The binder covers a patch of a bacterial mRNA interferase made of several strands and their adjoining loops. Isoleucine, valine, proline and leucine side chains give the strands a nonpolar surface, accompanied by exposed backbone groups, a serine-bearing loop and a good deal of positive charge, mostly from arginine.

Target sequence: MKIRRGDIVIVDFPYSDQTGRKVRPALVVQSNVWNQRLDDTILALITSSRHRKVGATTQYLVDISTDEGQQTGLRLDSVIQCENLITYDQSLVLRVIGSLSASAMRQIDACLKAVLGIP

Starting minibinder, 67 residues: NEEEEEERQELLNAVIEVQDLAEDKGDKEAERRIQELLEELKEDGGSDVKRYREAFSEILEELKRKQ

Structure prediction before any mutation:
């Protein structure tokens, strides 16, 4: 399976307390040069949970009623949490379900800069 | 085939939705039931997709009825 920066993917990862696993959507944020060169990629996790929909400068809201939101493949209004990053083996990605637009990815870039303290 | 891929996508969508709602409601019993279904699905090798989707959807509807 080939993934690219800006893809929305579905992954399976363990709960932090090791009690089980979760199936979650995520955004690919690693550059394509490094997606090509490494086994791992970098993902920003996505949630539709209400207690995680805080409007922070590190978060991007996906409105599924819009054309842009529909191209993501997400079925619920969701938040991309750029402060919630994981490294993940590309071969374990379950599915690519959609992608963000170029304009949305420019906003993601701003969110990532805020998270990482990059001017 | 396309029909099978669509059924798998709908299964994954159901899992994601029910996990998020159970978390929102703090319903630990629902979370445990979801984990048991996910383990069962893994043991079955991902077969019988429609049955699992319906099972997750039942938990989802139960959660929606709770306040």
């Amino acid at each position: 399976m080939k993934i690219r920066r800006g893809d929305i993917v579905i992954v399976d990862f363990p709960y932090s307390d090791q009690t089980g696993r979760k199936v979650r959507p995520a955004l690919v944020v690693q550059s394509n040069v490094w997606n090509q060169r490494l086994d791992d990629t970098i993902l920003a996790l996505i949630t539709s949970s209400r207690h995680r929909k805080v409007g922070a400068t590190t978060q991007y809201l996906v409105d599924i009623s819009t054309d842009e939101g529909q191209q993501t493949g997400l079925r619920l209004d969701s938040v991309i949490q750029c402060e919630n990053l994981i490294t993940y083996d590309q071969s374990l990605v379950l599915r690519v379900i959609g992608s963000l637009s170029a304009s949305a990815m420019r906003q993601i870039d701003a969110c990532l800069k805020a998270v990482l303290g990059i001017p | 085939n396309e029909e099978e891929e669509e059924e798998r996508q709908e299964l994954l969508n159901a899992v994601i939705e029910v996990q998020d709602l159970a978390e929102d409601k703090g319903d630990k019993e629902a979370e445990r039931r979801i984990q048991e279904l996910l383990e069962e699905l893994k043991e079955d090798g991902g077969s019988d997709v429609k049955r699992y989707r319906e099972a997750f959807s039942e938990i989802l509807e139960e959660l929606k009825r709770k306040q």

All structures and binding outcomes here are computed predictions, not measurements.

Helix 1 of the binder supplies most of the starting interface. Its L12, V15 and I16 together cover target I10, V23 and P25, while E5, E10 and E23 pair with basic target residues, and D20 and D24 hydrogen-bond to the target loop running from S48 to H51. Helix 2 adds contacts through Q35 and L38. Each design makes one replacement in the template, meaning the best design so far, which at first is the starting sequence.

Q35->L changes a helix 2 glutamine that rests against target Y15, G20 and R21 and hydrogen-bonds to the R21 backbone. Predicted verdict: a large loss. The leucine only grazes G20 and R21. Over on helix 1, binder D20 loses its hydrogen bonds to target S48, and E17 leaves target L76. A leucine side chain cannot hydrogen-bond, so the likely cause is the loss of a polar anchor that helps seat the whole binder. The template keeps Q35.

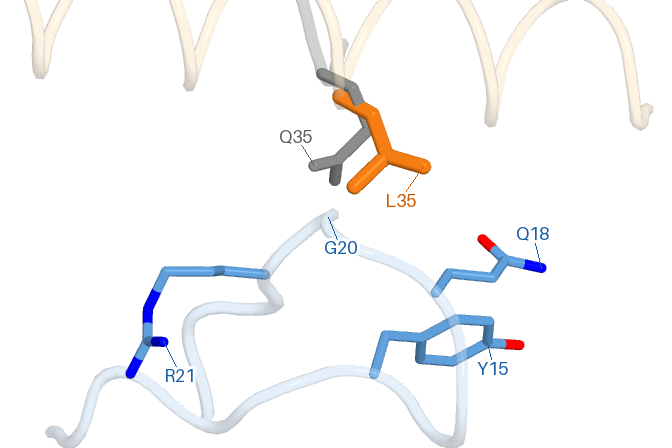
Q35->L near target Y15, Q18, G20 and R21, with the old side chain in gray, the new one in orange and target residues in blue. These views use one predicted model apiece and draw its polar contacts as dashes; the text goes by what most predictions agree on, which may be fewer bonds.

Q9->T shortens a helix 1 side chain that hydrogen-bonds to target R95. Provided this replacement is present, the binder's hold on the target is expected to tighten. Threonine lies against R95, binder L12 picks up target L94, and D24 forms a salt bridge with target R50, although E23 loses its bridge to target R52. The smaller residue may let the helix settle more closely onto the strand. This design becomes the template.

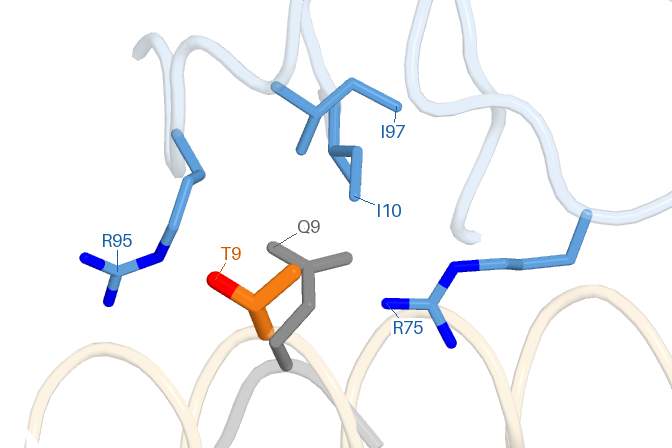
Q9->T with target I10, R75, R95 and I97.

V15->L enlarges a nonpolar helix 1 residue that sits on target V23. On a quick computed pass, it seems to hurt binding badly. Leucine still touches V23, and polar contacts even appear elsewhere, including salt bridges from binder D20 to target R50 and from binder K42 to target D12. The contacts do not explain the loss, though the extra bulk may shift a closely fitted helix. V15 stays.

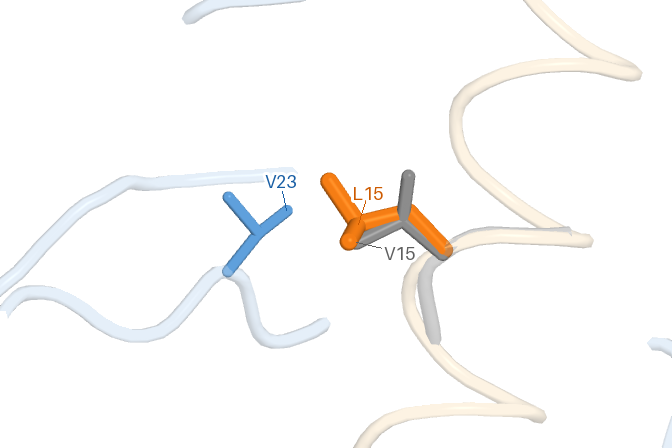
V15->L beside target V23.

R8->Q removes a positive charge on helix 1 that lies near the likewise positive target R95. The modeled complex suggests that binding is about the same as for the template. Glutamine hydrogen-bonds to R95, and binder D24 adds a hydrogen bond to target H51. Trading repulsion for a hydrogen bond looks favorable, but the flexible arginines may have cost little to begin with. The replacement is not carried forward.

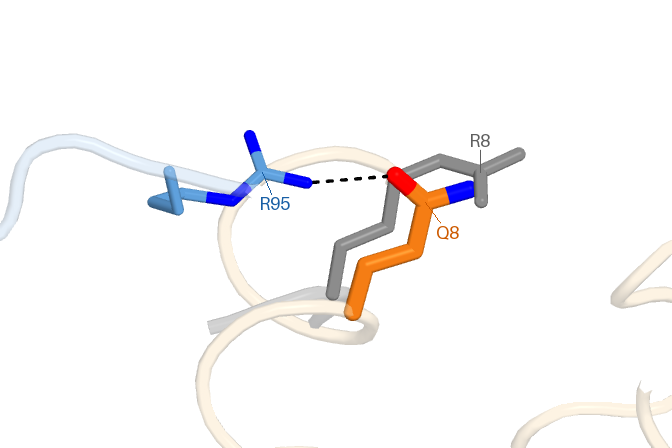
R8->Q beside target R95.

Q35->S shortens the helix 2 glutamine, which in the current template touches target G20 and hydrogen-bonds to the backbone of target R21. The computed verdict is neutral. Serine preserves that hydrogen bond. Elsewhere, binder L38 meets target K22 and K42 pairs with target D12, while D24 loses its salt bridge to target R50. Read alongside the leucine result, this suggests that bonding to the backbone matters more here than side-chain length. The template retains glutamine.

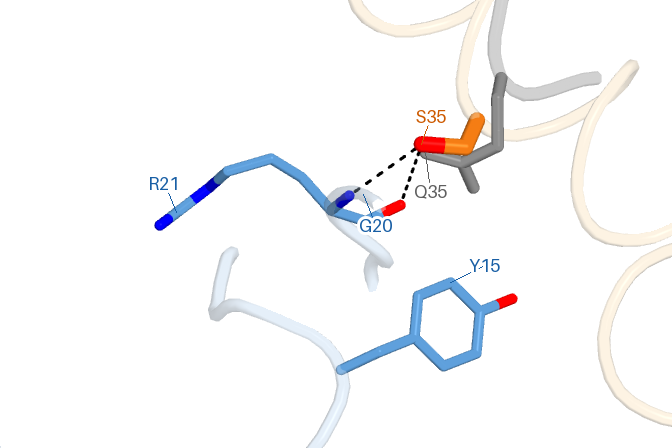
Q35->S with target Y15, G20 and R21.

N13->H puts a ring in place of a helix 1 amide that leans on target R75. With histidine present, the binder's hold is predicted to tighten. The new residue leans on the same arginine, and no contacts change elsewhere, so the reason is not evident from the contacts alone. One possibility is that the flat imidazole offers arginine a broader surface. This design becomes the template, now carrying Q9->T + N13->H.

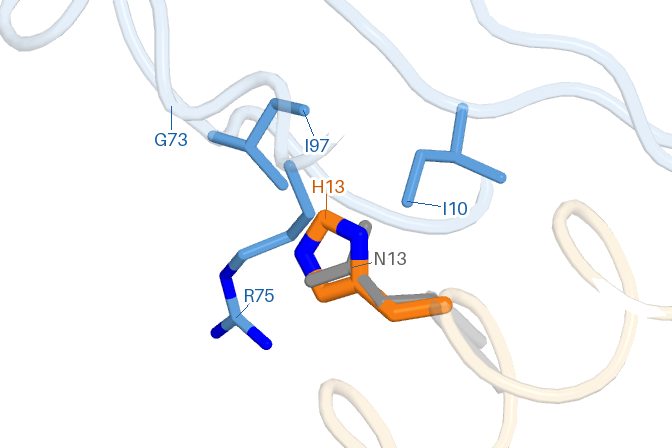
N13->H with target I10, G73, R75 and I97.

R8->K exchanges one positive side chain for another where, in this template, the binder only brushes target R95. At a quick look, the prediction seems binding-neutral. Lysine makes equally faint contact, and binder D24 no longer nestles against target R50. Since arginine, glutamine and lysine all fare alike, position 8 probably contributes little. R8 remains.

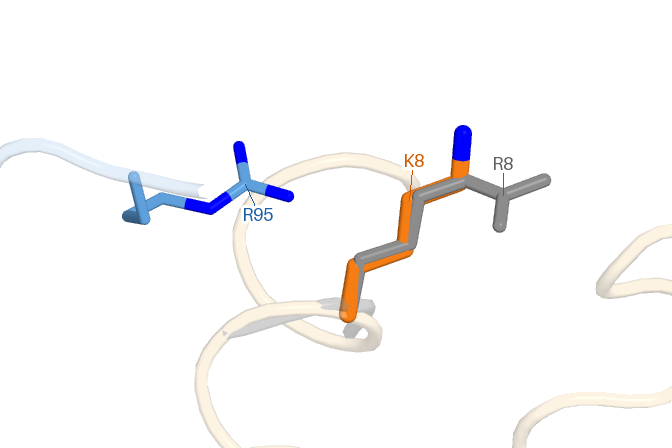
R8->K near target R95.

D20->L puts a nonpolar side chain of similar shape in place of a helix 1 aspartate that hydrogen-bonds to both the side chain and the backbone of target S48. Modeling points to far looser binding than with the template. The binder can no longer be placed reliably on the target, so no new contacts can be described. The aspartate likely fastens the helix to the serine loop through bonds that leucine cannot make. The template keeps D20.

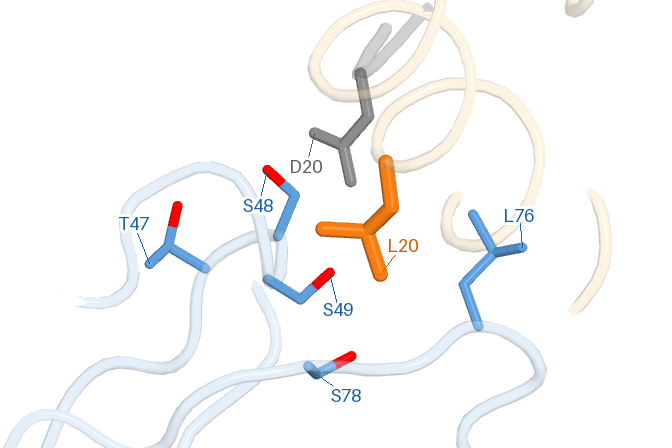
D20->L with target T47, S48, S49, L76 and S78.

K25->F introduces an aromatic ring on helix 1, where the lysine just skims target H51. Verdict from the prediction: neutral. Phenylalanine finds no consistent partner on the target, which suggests that this position lies too far out for added nonpolar surface to be buried. The replacement is set aside.

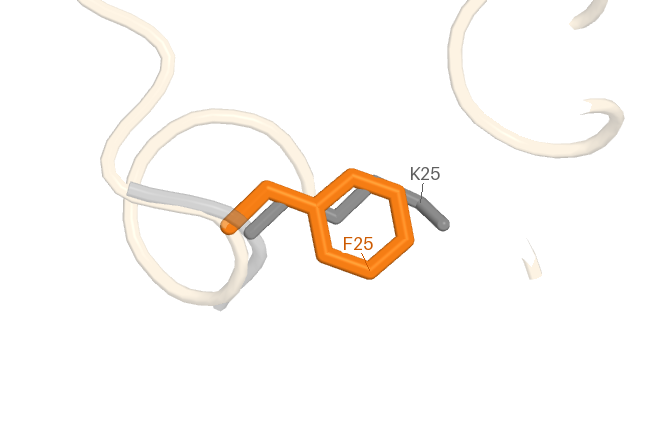
K25->F, with no target residue close enough to be drawn.

E5->K reverses the charge of a glutamate early in helix 1 that lies along target R95 and forms a salt bridge with it. With lysine in place, the binder's grip is expected to stay about the same. The salt bridge gives way to neighboring like charges, but the residue still lies against R95 and hydrogen-bonds to it through the binder backbone. The ion pair therefore appears dispensable, perhaps because water screens it. The template is unchanged.

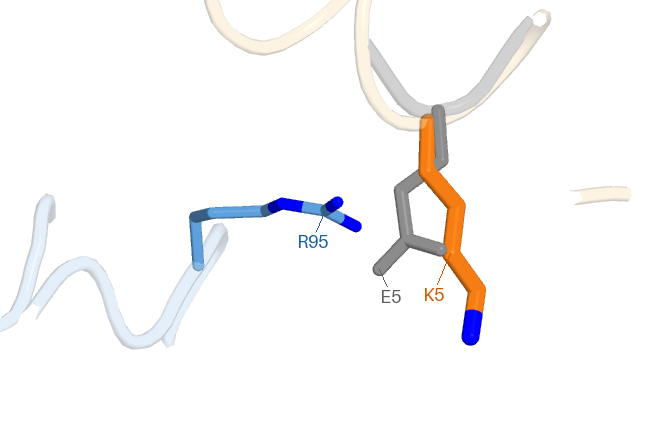
E5->K beside target R95.

E5->R places a guanidinium group at the same site, again replacing the glutamate that touches and pairs with target R95. A quick pass predicts little change in binding. Arginine stays in contact with R95, without a salt bridge. Both positive replacements are tolerated, which strengthens the inference that charge at position 5 matters little. E5 is retained.

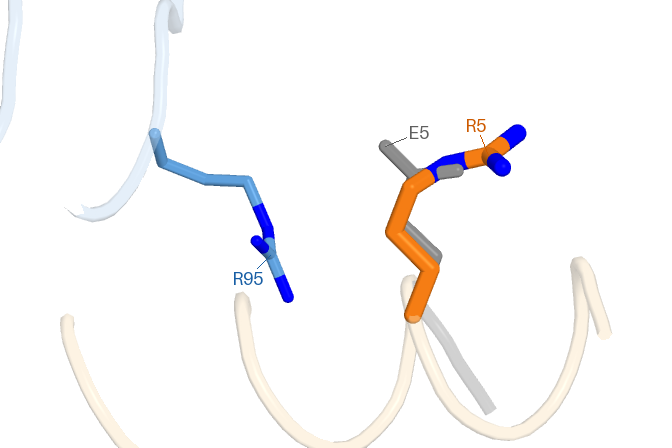
E5->R beside target R95.

E10->Y replaces the helix 1 glutamate that forms a salt bridge with target R75. The modeled complex suggests that this loosens binding relative to the template. Tyrosine rests on R75 but cannot balance its charge. The ring apparently does not repay the lost ion pair, so this salt bridge seems to matter more than the one at position 5. The template keeps E10.

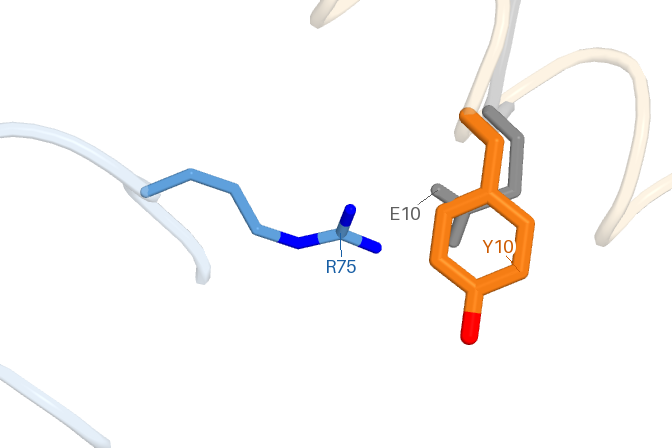
E10->Y beside target R75.

D24->W puts a bulky indole in place of a helix 1 aspartate that fits against target S49, R50 and H51. The aspartate hydrogen-bonds to S49 and the R50 backbone, and its own backbone bonds to H51. Computed verdict: neutral. Tryptophan gives up those bonds but lies against R50 and H51, while binder D20 gains a salt bridge to R50. The broad ring and the new ion pair may offset what is lost. The design is not adopted.

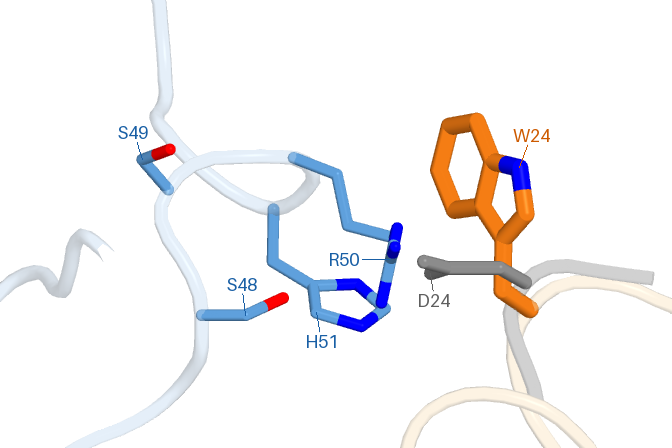
D24->W with target S48, S49, R50 and H51.

D24->H tries a smaller ring in place of the same aspartate and its bonds to the target's S49 to H51 stretch. Provided histidine is there, the predicted hold stays much as it was. Histidine touches only R50, binder D20 again pairs with that arginine, and E17 loses contact with target L76. The hydrogen bonds of D24 thus seem replaceable, possibly because D20 continues to secure the loop. D24 stays in the template.

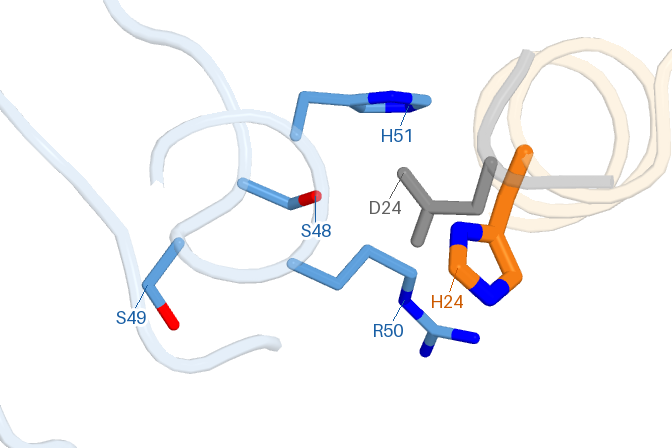
D24->H with target S48, S49, R50 and H51.

K42->N neutralizes a helix 2 lysine that sits near the positive charge of target R21. On a quick reading of the model, it seems binding-neutral. Asparagine makes no lasting contact with the target. As at position 8, relieving an apparent repulsion brings no clear benefit, perhaps because the long side chains can already avoid each other. K42 is kept.

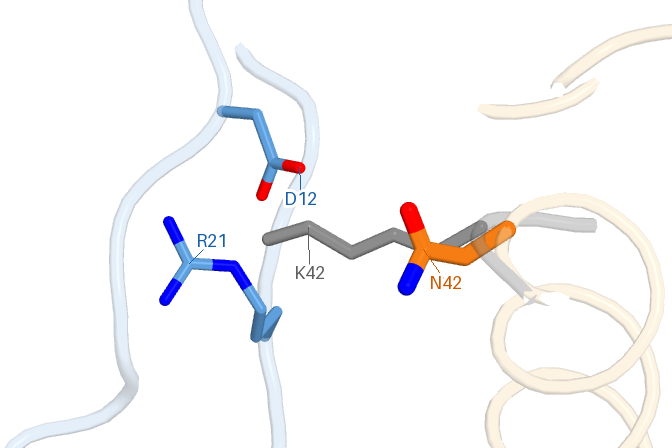
K42->N with target D12 and R21.

T9->E places a negative charge where the template's threonine now hydrogen-bonds to target R95. The modeled complex suggests essentially unchanged binding. Glutamate forms a salt bridge with R95 and lies against both it and target I97. Because glutamate is about as long as the original glutamine, small size cannot be the only route to a good fit, and charge pairing may make up for the added length. The template keeps T9.

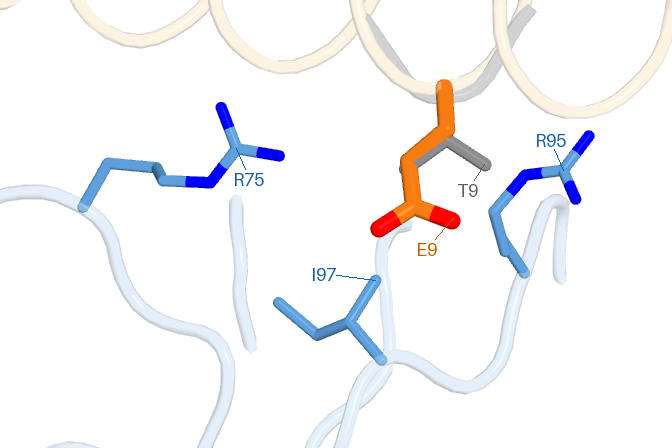
T9->E with target R75, R95 and I97.

The best design overall is Q9->T + N13->H. It is predicted to bind better than the starting design, and its interface is modeled with confidence.

Final sequence: NEEEEEERTELLHAVIEVQDLAEDKGDKEAERRIQELLEELKEDGGSDVKRYREAFSEILEELKRKQ

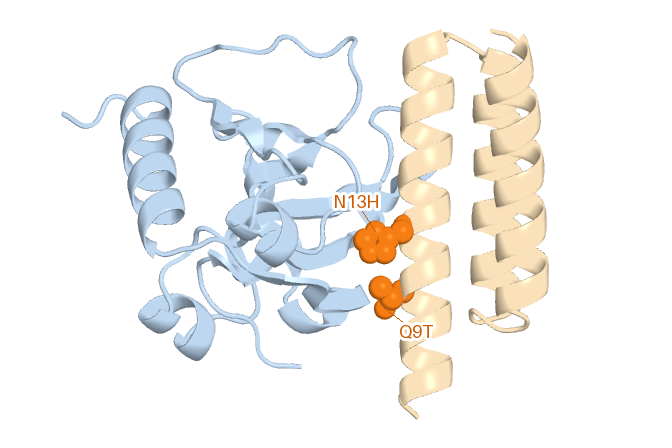
The whole final complex, with the target in pale blue, the binder in pale orange and the side chains from Q9->T + N13->H as orange spheres.

For this target, the predictions favor a helix with a nonpolar center held by polar anchors. Binder L12, V15 and I16 cover target I10, V23, P25 and L94. Of these binder positions only 15 is varied, and it strongly prefers valine to leucine. The clearest anchors are aspartate at 20, bonded to target S48, and a side chain at 35 that can hydrogen-bond to the backbone of target R21, either glutamine or serine. Binder Q19 bonds to the backbone of target V23 and E23 pairs with target K22 and R52, though neither is tested.

Around target R75, the predictions favor histidine over asparagine at binder position 13 and glutamate over tyrosine at 10. Next to target R95, they favor threonine at 9, with glutamate about as good. Positions 5, 8, 24, 25 and 42 accept the replacements tried without clear gain, even where the original residue makes a salt bridge or several hydrogen bonds. The changes to avoid, on these predictions, are leucine in place of the polar anchors at 20 and 35, added bulk at 15, and trading the negative charge at 10 for an aromatic ring.